Designing a nanobody against the arginine-rich face of CodY

How does a small binding domain hold a surface that is greasy in one place, strongly basic in the next, and acidic just beyond? That is the chemical problem here. The target is CodY, a GTP-sensing transcriptional repressor from Bacillota bacteria, and the site combines helices carrying arginines, a lone glutamate, and strands whose exposed backbone invites hydrogen bonds. A binder has to match charge with charge, cover the greasy patches, and satisfy that backbone, all at once.

Everything said here about binding comes from a calculated interface score; nothing has been tested at the bench. The structures are computed too.

Target sequence: MVQIAFSTLSYSELEAIINIIGALEGNEGLLVASKIADQAGITRSVIVNALRKFESAGLIETRSLGMKGTYIKVLNEYLLEELKKKK

Starting nanobody sequence: QVQLVESGGGLVQAGDSLRLSCAASGLTIGDYLMGWFRQAPGREREFVASIDSKGTIAYGTDSVKGRFAISRDNAKNTMYLQMNSLKPEDTAVYYCAAGDPYSDGYAYDYWGQGTQVTVSS

The predicted pose of the binder on its target:
Amino acid sequence: MVQIAFSTLSYSELEAIINIIGALEGNEGLLVASKIADQAGITRSVIVNALRKFESAGLIETRSLGMKGTYIKVLNEYLLEELKKKK
Amino acid sequence: QVQLVESGGGLVQAGDSLRLSCAASGLTIGDYLMGWFRQAPGREREFVASIDSKGTIAYGTDSVKGRFAISRDNAKNTMYLQMNSLKPEDTAVYYCAAGDPYSDGYAYDYWGQGTQVTVSS
């Protein structure tokens, strides 16, 4: 499941997922996509597409908190370990 | 061609209520992050409220949260802002906006033309 979802990502989208999930302290948190994009040199559209693909695969849940950012919760217990392997 | 059209603005007294509507065409509001913004003369545009595709609601400030309520009717493809206990500082042009559901509220792609709300003391 996790490996299949990774296979749908472009290289830039994989980089985005690594940065987004790596920015969580634990398996959930509030993130600001523009901050992640600026710090990692990743476009906002790439981050948006990566989040859409991973939520569609049932690996994460997202909710918008307006100007505070996006709440992200990891739903798959092995996702963090698999991301370490992709580095 | 996406269109967002606000209505329901007007001149009211402090303490009154108004309900704003945002009628959408060319998109399905249930698939988008939908938001209300406002701009008073000489001030920066301010986030008021949003509702995402999952029904998660956010408000800009505690004052708004206690008095305003965002909602939507997906069957009518229309979003609403119920504004209660209006104050003169709520005077502004109110805009509805639609953006990608995975945005963090900074990049709304579509905007309405706005509706004026004026609250006199």

In the starting model, three CDR2 side chains, Asp52, Lys54 and Thr56, line up along the target's strands, while CDR3 lies against its helices. Leu33 in CDR1 and Phe47 in the framework add greasy contact. This design is the first current lead.

The first variant carries two edits, aspartate 52 to serine in CDR2 and tyrosine 106 to arginine in CDR3. Computed binding goes down sharply, and the lead stays. Asp52 had bonded to the backbone of the target's Ser64, and Tyr106 to the backbone of its Met67. The model finds no dependable placement for the variant, so its new contacts can't be read. One plausible factor is that arginine adds positive charge near a basic surface.

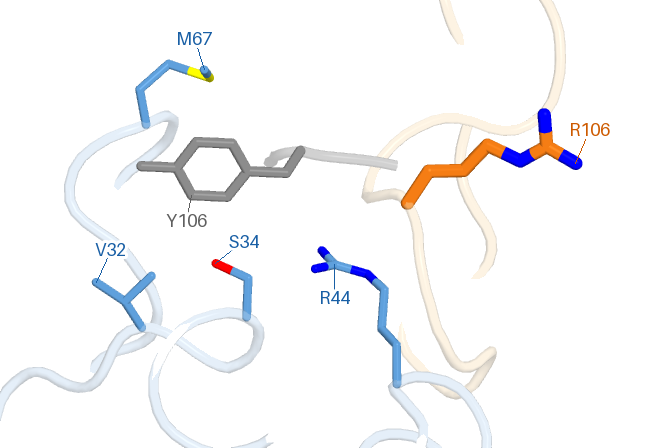
Tyrosine 106 to arginine, laid onto the earlier design's pose, near target Val32, Ser34, Arg44 and Met67; old side chain gray, new one orange, target residues blue. These views use one predicted model apiece and draw its polar contacts as dashes; the discussion ignores those that don't recur across predictions.

Next come two CDR3 edits, aspartate 100 to valine and aspartate 104 to glutamine. The variant is predicted to bind far more weakly, so the lead is unchanged. Asp100 had paired with the target's Arg52 and touched Val48; Asp104 had bonded to the backbone of Ala33 and Ser34. Both edits remove negative charge facing a basic surface, a likely cost, though the pair can't be separated.

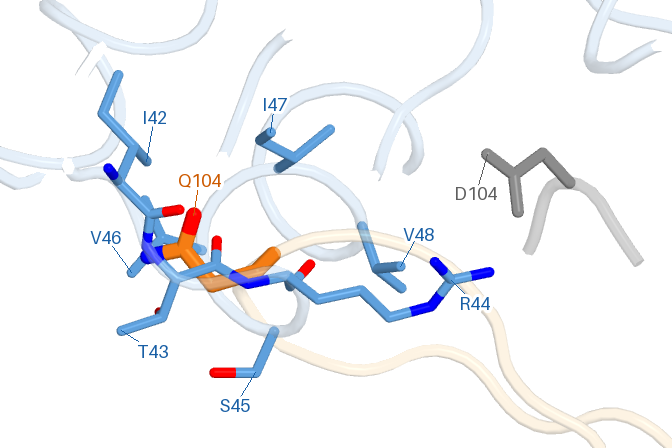
Aspartate 104 to glutamine, laid onto the earlier design's pose, with target residues Ile42 to Val48.

Staying in CDR3, the next variant changes tyrosine 102 to aspartate and aspartate 104 to asparagine. It underperforms the lead in silico by a wide margin. Tyr102 had covered the target's Val48, Leu51 and Arg52 while hydrogen bonding to Glu55. Aspartate gives up the aromatic ring and probably sets acid against acid at Glu55.

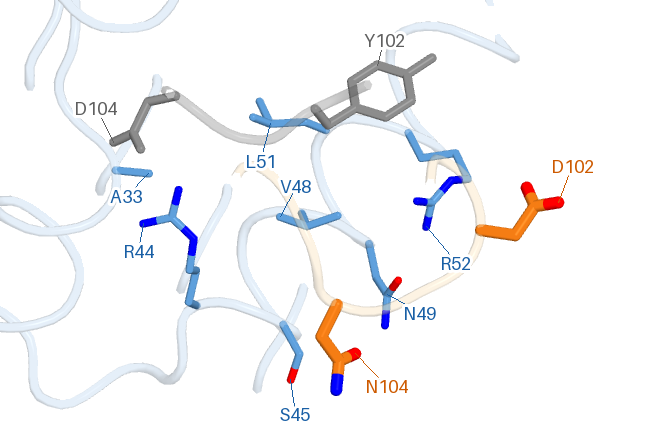
Tyrosine 102 to aspartate and aspartate 104 to asparagine, laid onto the earlier design's pose, near target Ala33, Arg44, Ser45, Val48, Asn49, Leu51 and Arg52.

Now aspartate 52 to serine returns, paired with aspartate 104 to tyrosine. The edits are predicted to destabilize the complex badly, and the lead holds. Two backbone-bonding acids go at once, one over the target's Ser64 and one by its Ala33 and Ser34. Tyrosine is bulky as well as neutral, which may make it hard to fit where a small acid sat.

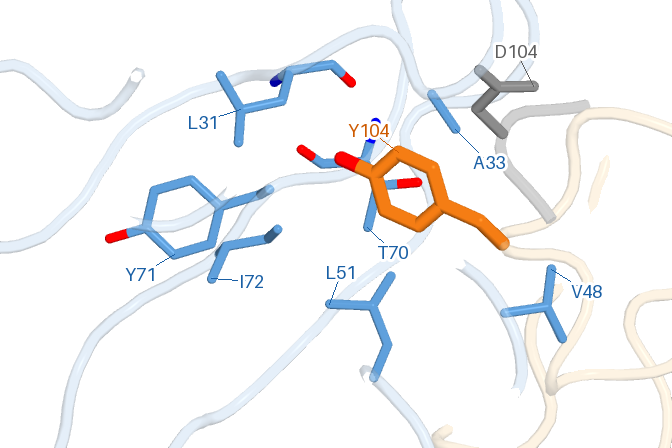
Aspartate 104 to tyrosine, laid onto the earlier design's pose, near target Leu31, Ala33, Val48, Leu51, Thr70, Tyr71 and Ile72.

Another CDR3 pair follows: tyrosine 102 to asparagine, aspartate 104 to valine. Predicted binding is much weaker, and nothing is carried forward. Asparagine is polar but small, so it can't replace the tyrosine's broad cover over the target's Val48 and Leu51. Valine, for its part, has no polar group with which to keep Asp104's hydrogen bonds.

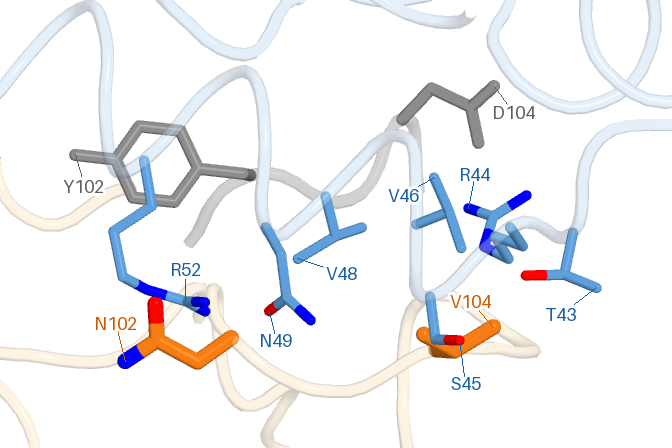
Tyrosine 102 to asparagine and aspartate 104 to valine, laid onto the earlier design's pose, near target Thr43 to Val46, Val48, Asn49 and Arg52.

What about aspartate 52 to tyrosine in CDR2, with tyrosine 106 to histidine in CDR3? Computed binding goes down by a large amount, and the starting design remains the lead. At position 52, a compact acid bonded to the backbone of target Ser64 gives way to a large neutral ring, and size alone may be a problem. Histidine's share of the loss is unknown.

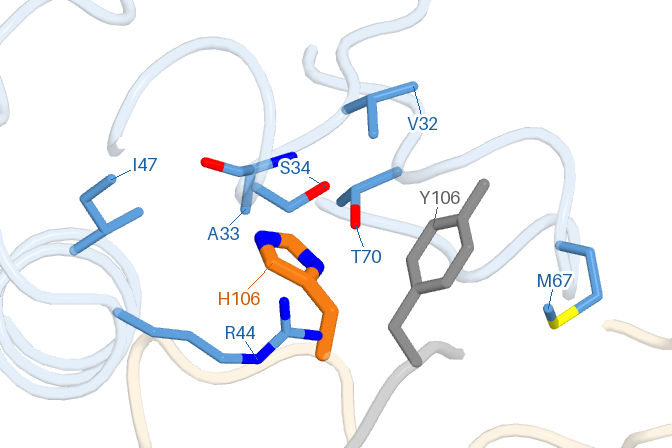
Tyrosine 106 to histidine, laid onto the earlier design's pose, near target Val32, Ala33, Ser34, Arg44, Ile47, Met67 and Thr70.

The following variant combines aspartate 52 to asparagine with aspartate 104 to tyrosine. It is predicted to bind far more weakly than the lead. Asparagine nearly matches aspartate in size but is neutral, so the lost charge over the target's Ser64 may matter. The tyrosine again replaces the acid beside Ala33 and Ser34, and either edit could be responsible.

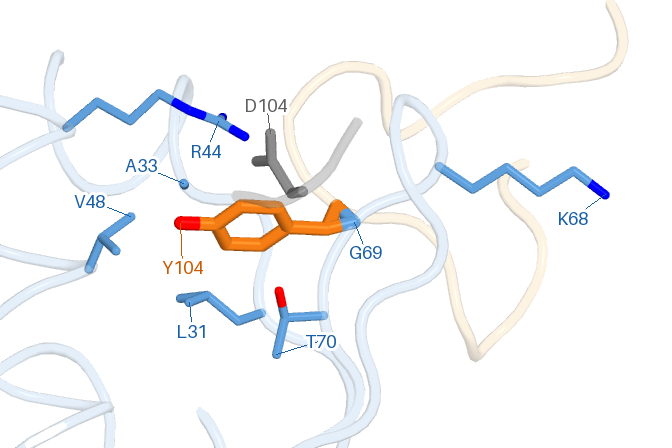
Aspartate 104 to tyrosine, near target Leu31, Ala33, Arg44, Val48, Lys68, Gly69 and Thr70.

Then two more CDR3 edits: tyrosine 102 to phenylalanine and glycine 105 to methionine. The variant underperforms in silico, plainly but less drastically, and the lead stays. This time the contacts can be read. Phe102 still covers the target's Val48, Leu51 and Arg52 but loses the hydrogen bond to Glu55, as expected without a hydroxyl. Met105 gains contact with Met67, while Tyr106 loses its own there and Asp104 drops a bond to the backbone of Ser34.

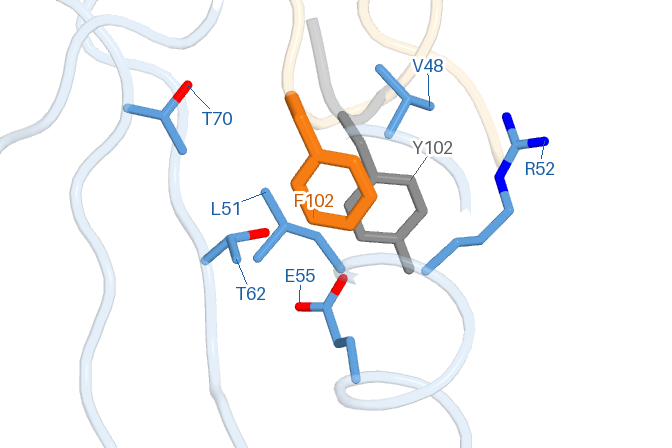
Tyrosine 102 to phenylalanine, near target Val48, Leu51, Arg52, Glu55, Thr62 and Thr70.

Aspartate 52 to glutamate comes next, again with tyrosine 106 to histidine. Predicted binding is far weaker, so the lead is kept. Glutamate preserves the charge that faced the target's Ser64 but is longer, which hints that reach matters at position 52 too. That remains tentative, since His106 also replaces the tyrosine at Met67.

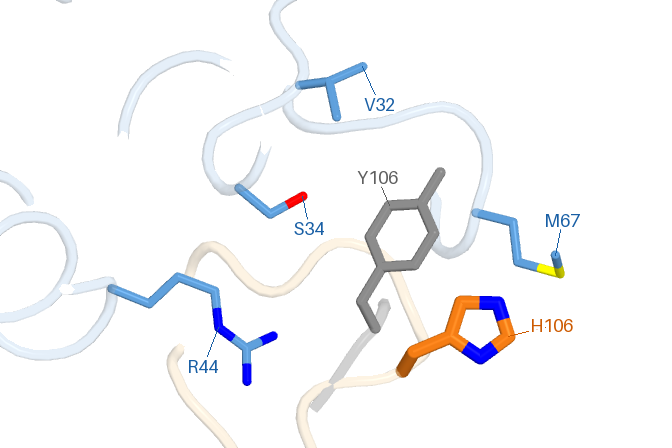
Tyrosine 106 to histidine, near target Val32, Ser34, Arg44 and Met67.

The next variant takes threonine 56 to valine in CDR2 and aspartate 104 to glutamine in CDR3. The edits are predicted to destabilize the complex strongly. Thr56 had hydrogen bonded to the target's Arg63; valine has a similar size but no hydroxyl, so that bond can't survive. Glutamine once more removes the acid at 104.

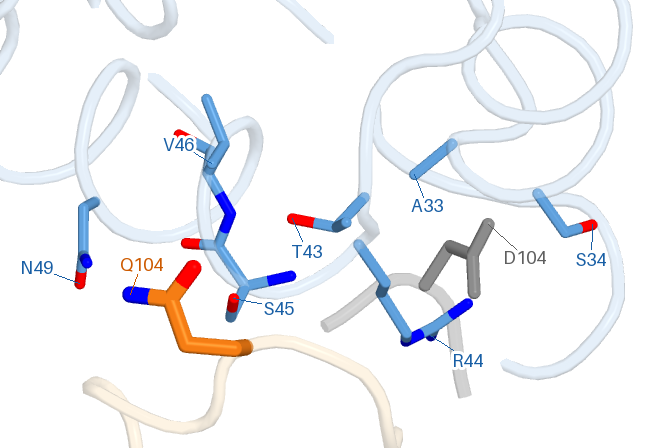
Aspartate 104 to glutamine, laid onto the earlier design's pose, near target Ala33, Ser34, Thr43 to Val46 and Asn49.

Here the edits are aspartate 52 to asparagine and aspartate 100 to glutamate. Computed binding drops a long way, and the lead is unmoved. Asp100 had paired with the target's Arg52, and glutamate keeps that charge, so charge loss can explain only the asparagine side. Whether the longer acid also hurts, the contacts don't say.

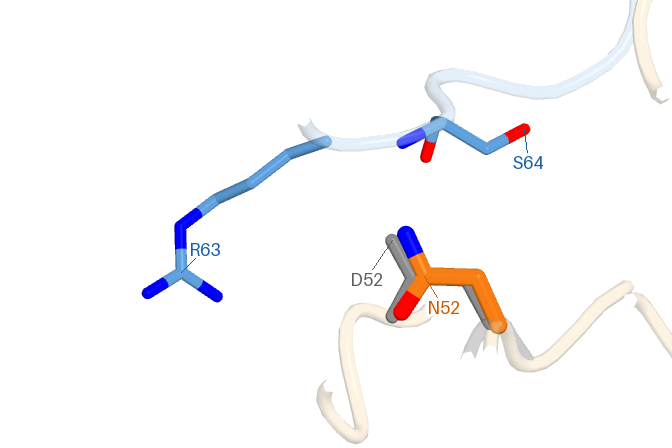
Aspartate 52 to asparagine, laid onto the earlier design's pose, near target Arg63 and Ser64.

Lysine 54 to threonine in CDR2 is now joined by tyrosine 106 to tryptophan. The variant is predicted to bind much more weakly. Lys54 had formed a salt bridge with the target's Glu55 and a bond to the backbone of Thr62. Threonine has no charge to offer Glu55, a probable cost, while tryptophan puts a larger ring near Met67.

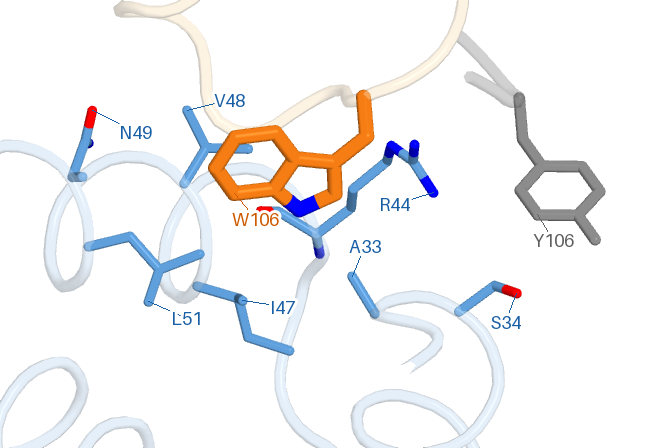
Tyrosine 106 to tryptophan, laid onto the earlier design's pose, near target Ala33, Ser34, Arg44, Ile47 to Asn49 and Leu51.

Two CDR3 edits again: serine 103 to alanine and tyrosine 106 to aspartate. This variant outperforms the lead in silico by a large margin and becomes the current lead. Curiously, neither new side chain touches the target much, and Tyr106's bond at Met67 is gone. The gains lie nearby: Asp100 switches its salt bridge from the target's Arg52 to Arg44, Tyr102 bonds to the backbone of Arg52, and Gly105 pairs backbone to backbone with Met67. The loop seems to resettle, but which edit allows it is unresolved.

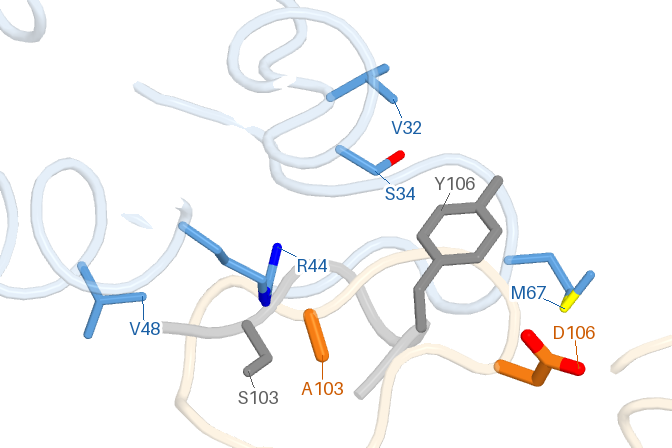
Serine 103 to alanine and tyrosine 106 to aspartate, near target Val32, Ser34, Arg44, Val48 and Met67.

On that new lead, serine 53 becomes arginine in CDR2 and aspartate 104 becomes glutamate in CDR3. Computed binding goes up again, clearly though less dramatically, and both edits are carried forward. Ser53 had no steady contact; Arg53 forms a salt bridge with the target's Glu55, despite sitting near the like-charged Arg52. Glu104 keeps the salt bridge to Arg44 and the bonds to Ser34, but loses the one to Ala33's backbone. The new charge pair at Glu55 is a reasonable explanation, not an isolated one.

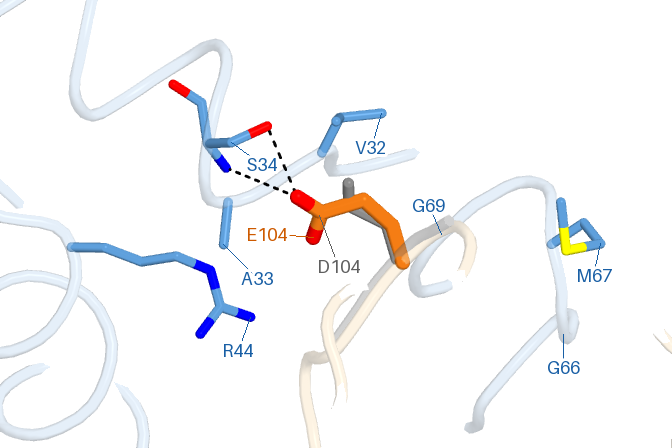
Aspartate 104 to glutamate, near target Val32 to Ser34, Arg44, Gly66, Met67 and Gly69.

From this lead, leucine 33 goes to phenylalanine in CDR1 and arginine 53 to lysine in CDR2. Predicted binding is far weaker, and the lead stands. Lysine keeps the positive charge facing the target's Glu55, so charge alone doesn't account for the drop. The bulkier phenylalanine may crowd Ser64, where Leu33 had rested.

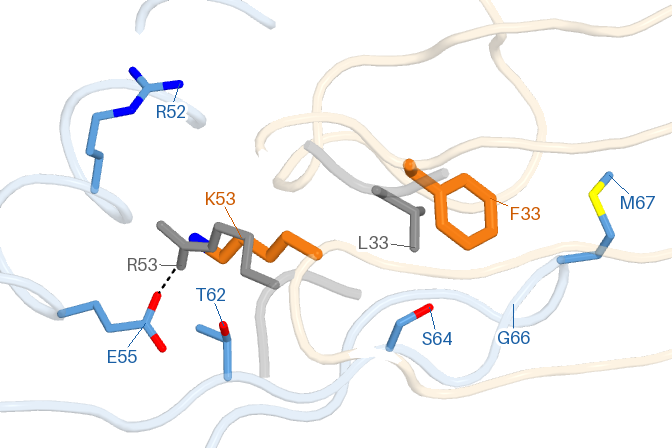
Leucine 33 to phenylalanine and arginine 53 to lysine, near target Arg52, Glu55, Thr62, Ser64, Gly66 and Met67.

Arginine 53 to glutamine is then tried with glycine 105 to leucine. The pair is predicted to destabilize the complex severely, and neither edit is kept. Glutamine can't form the salt bridge with the target's Glu55. Leucine adds a side chain where Gly105 had paired backbone to backbone with Met67, and that added bulk may be unwelcome.

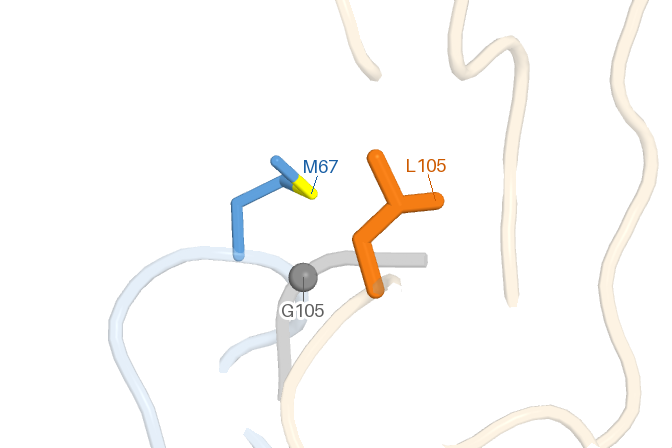
Glycine 105 to leucine, near target Met67.

The best design overall is therefore the lead carrying Arg53, Ala103, Glu104 and Asp106, predicted to bind far more tightly than the start.

Final nanobody sequence: QVQLVESGGGLVQAGDSLRLSCAASGLTIGDYLMGWFRQAPGREREFVASIDRKGTIAYGTDSVKGRFAISRDNAKNTMYLQMNSLKPEDTAVYYCAAGDPYAEGDAYDYWGQGTQVTVSS

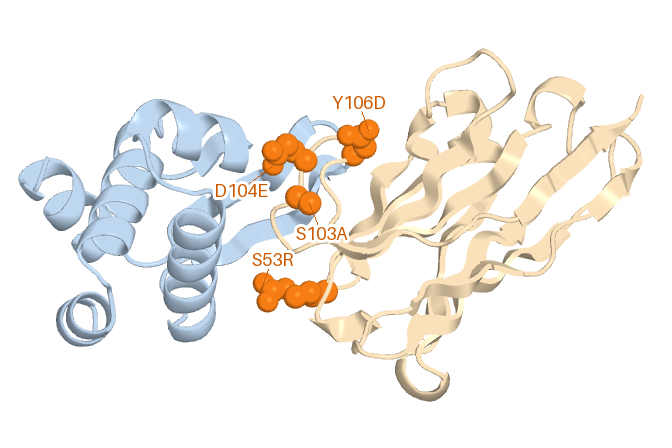
The whole final complex, target pale blue and binder pale orange, with the side chains that differ from the start as orange spheres.

So what does this target want from a binder? The predictions favor acids in CDR3 facing the target's Arg44: aspartate at 100 and an acid at 104, where glutamate is accepted and every neutral replacement came with a large loss. They favor tyrosine at 102, whose ring covers Val48 and Leu51 while its hydroxyl serves Glu55. In CDR2, they favor positive charge at 53 and 54 for Glu55, threonine at 56 by Arg63, and aspartate at 52 over Ser64, where neither neutral nor longer side chains held up. Leucine at 33 and glycine at 105 look best left alone. Position 106 does well as aspartate alongside alanine 103, and poorly as arginine, histidine or tryptophan in other pairings. What to avoid, then, is neutralizing the acids, trimming the ring at 102, or adding bulk at 105. Nearly all these edits came in pairs, so each lesson is a strong hint from the model rather than a settled rule.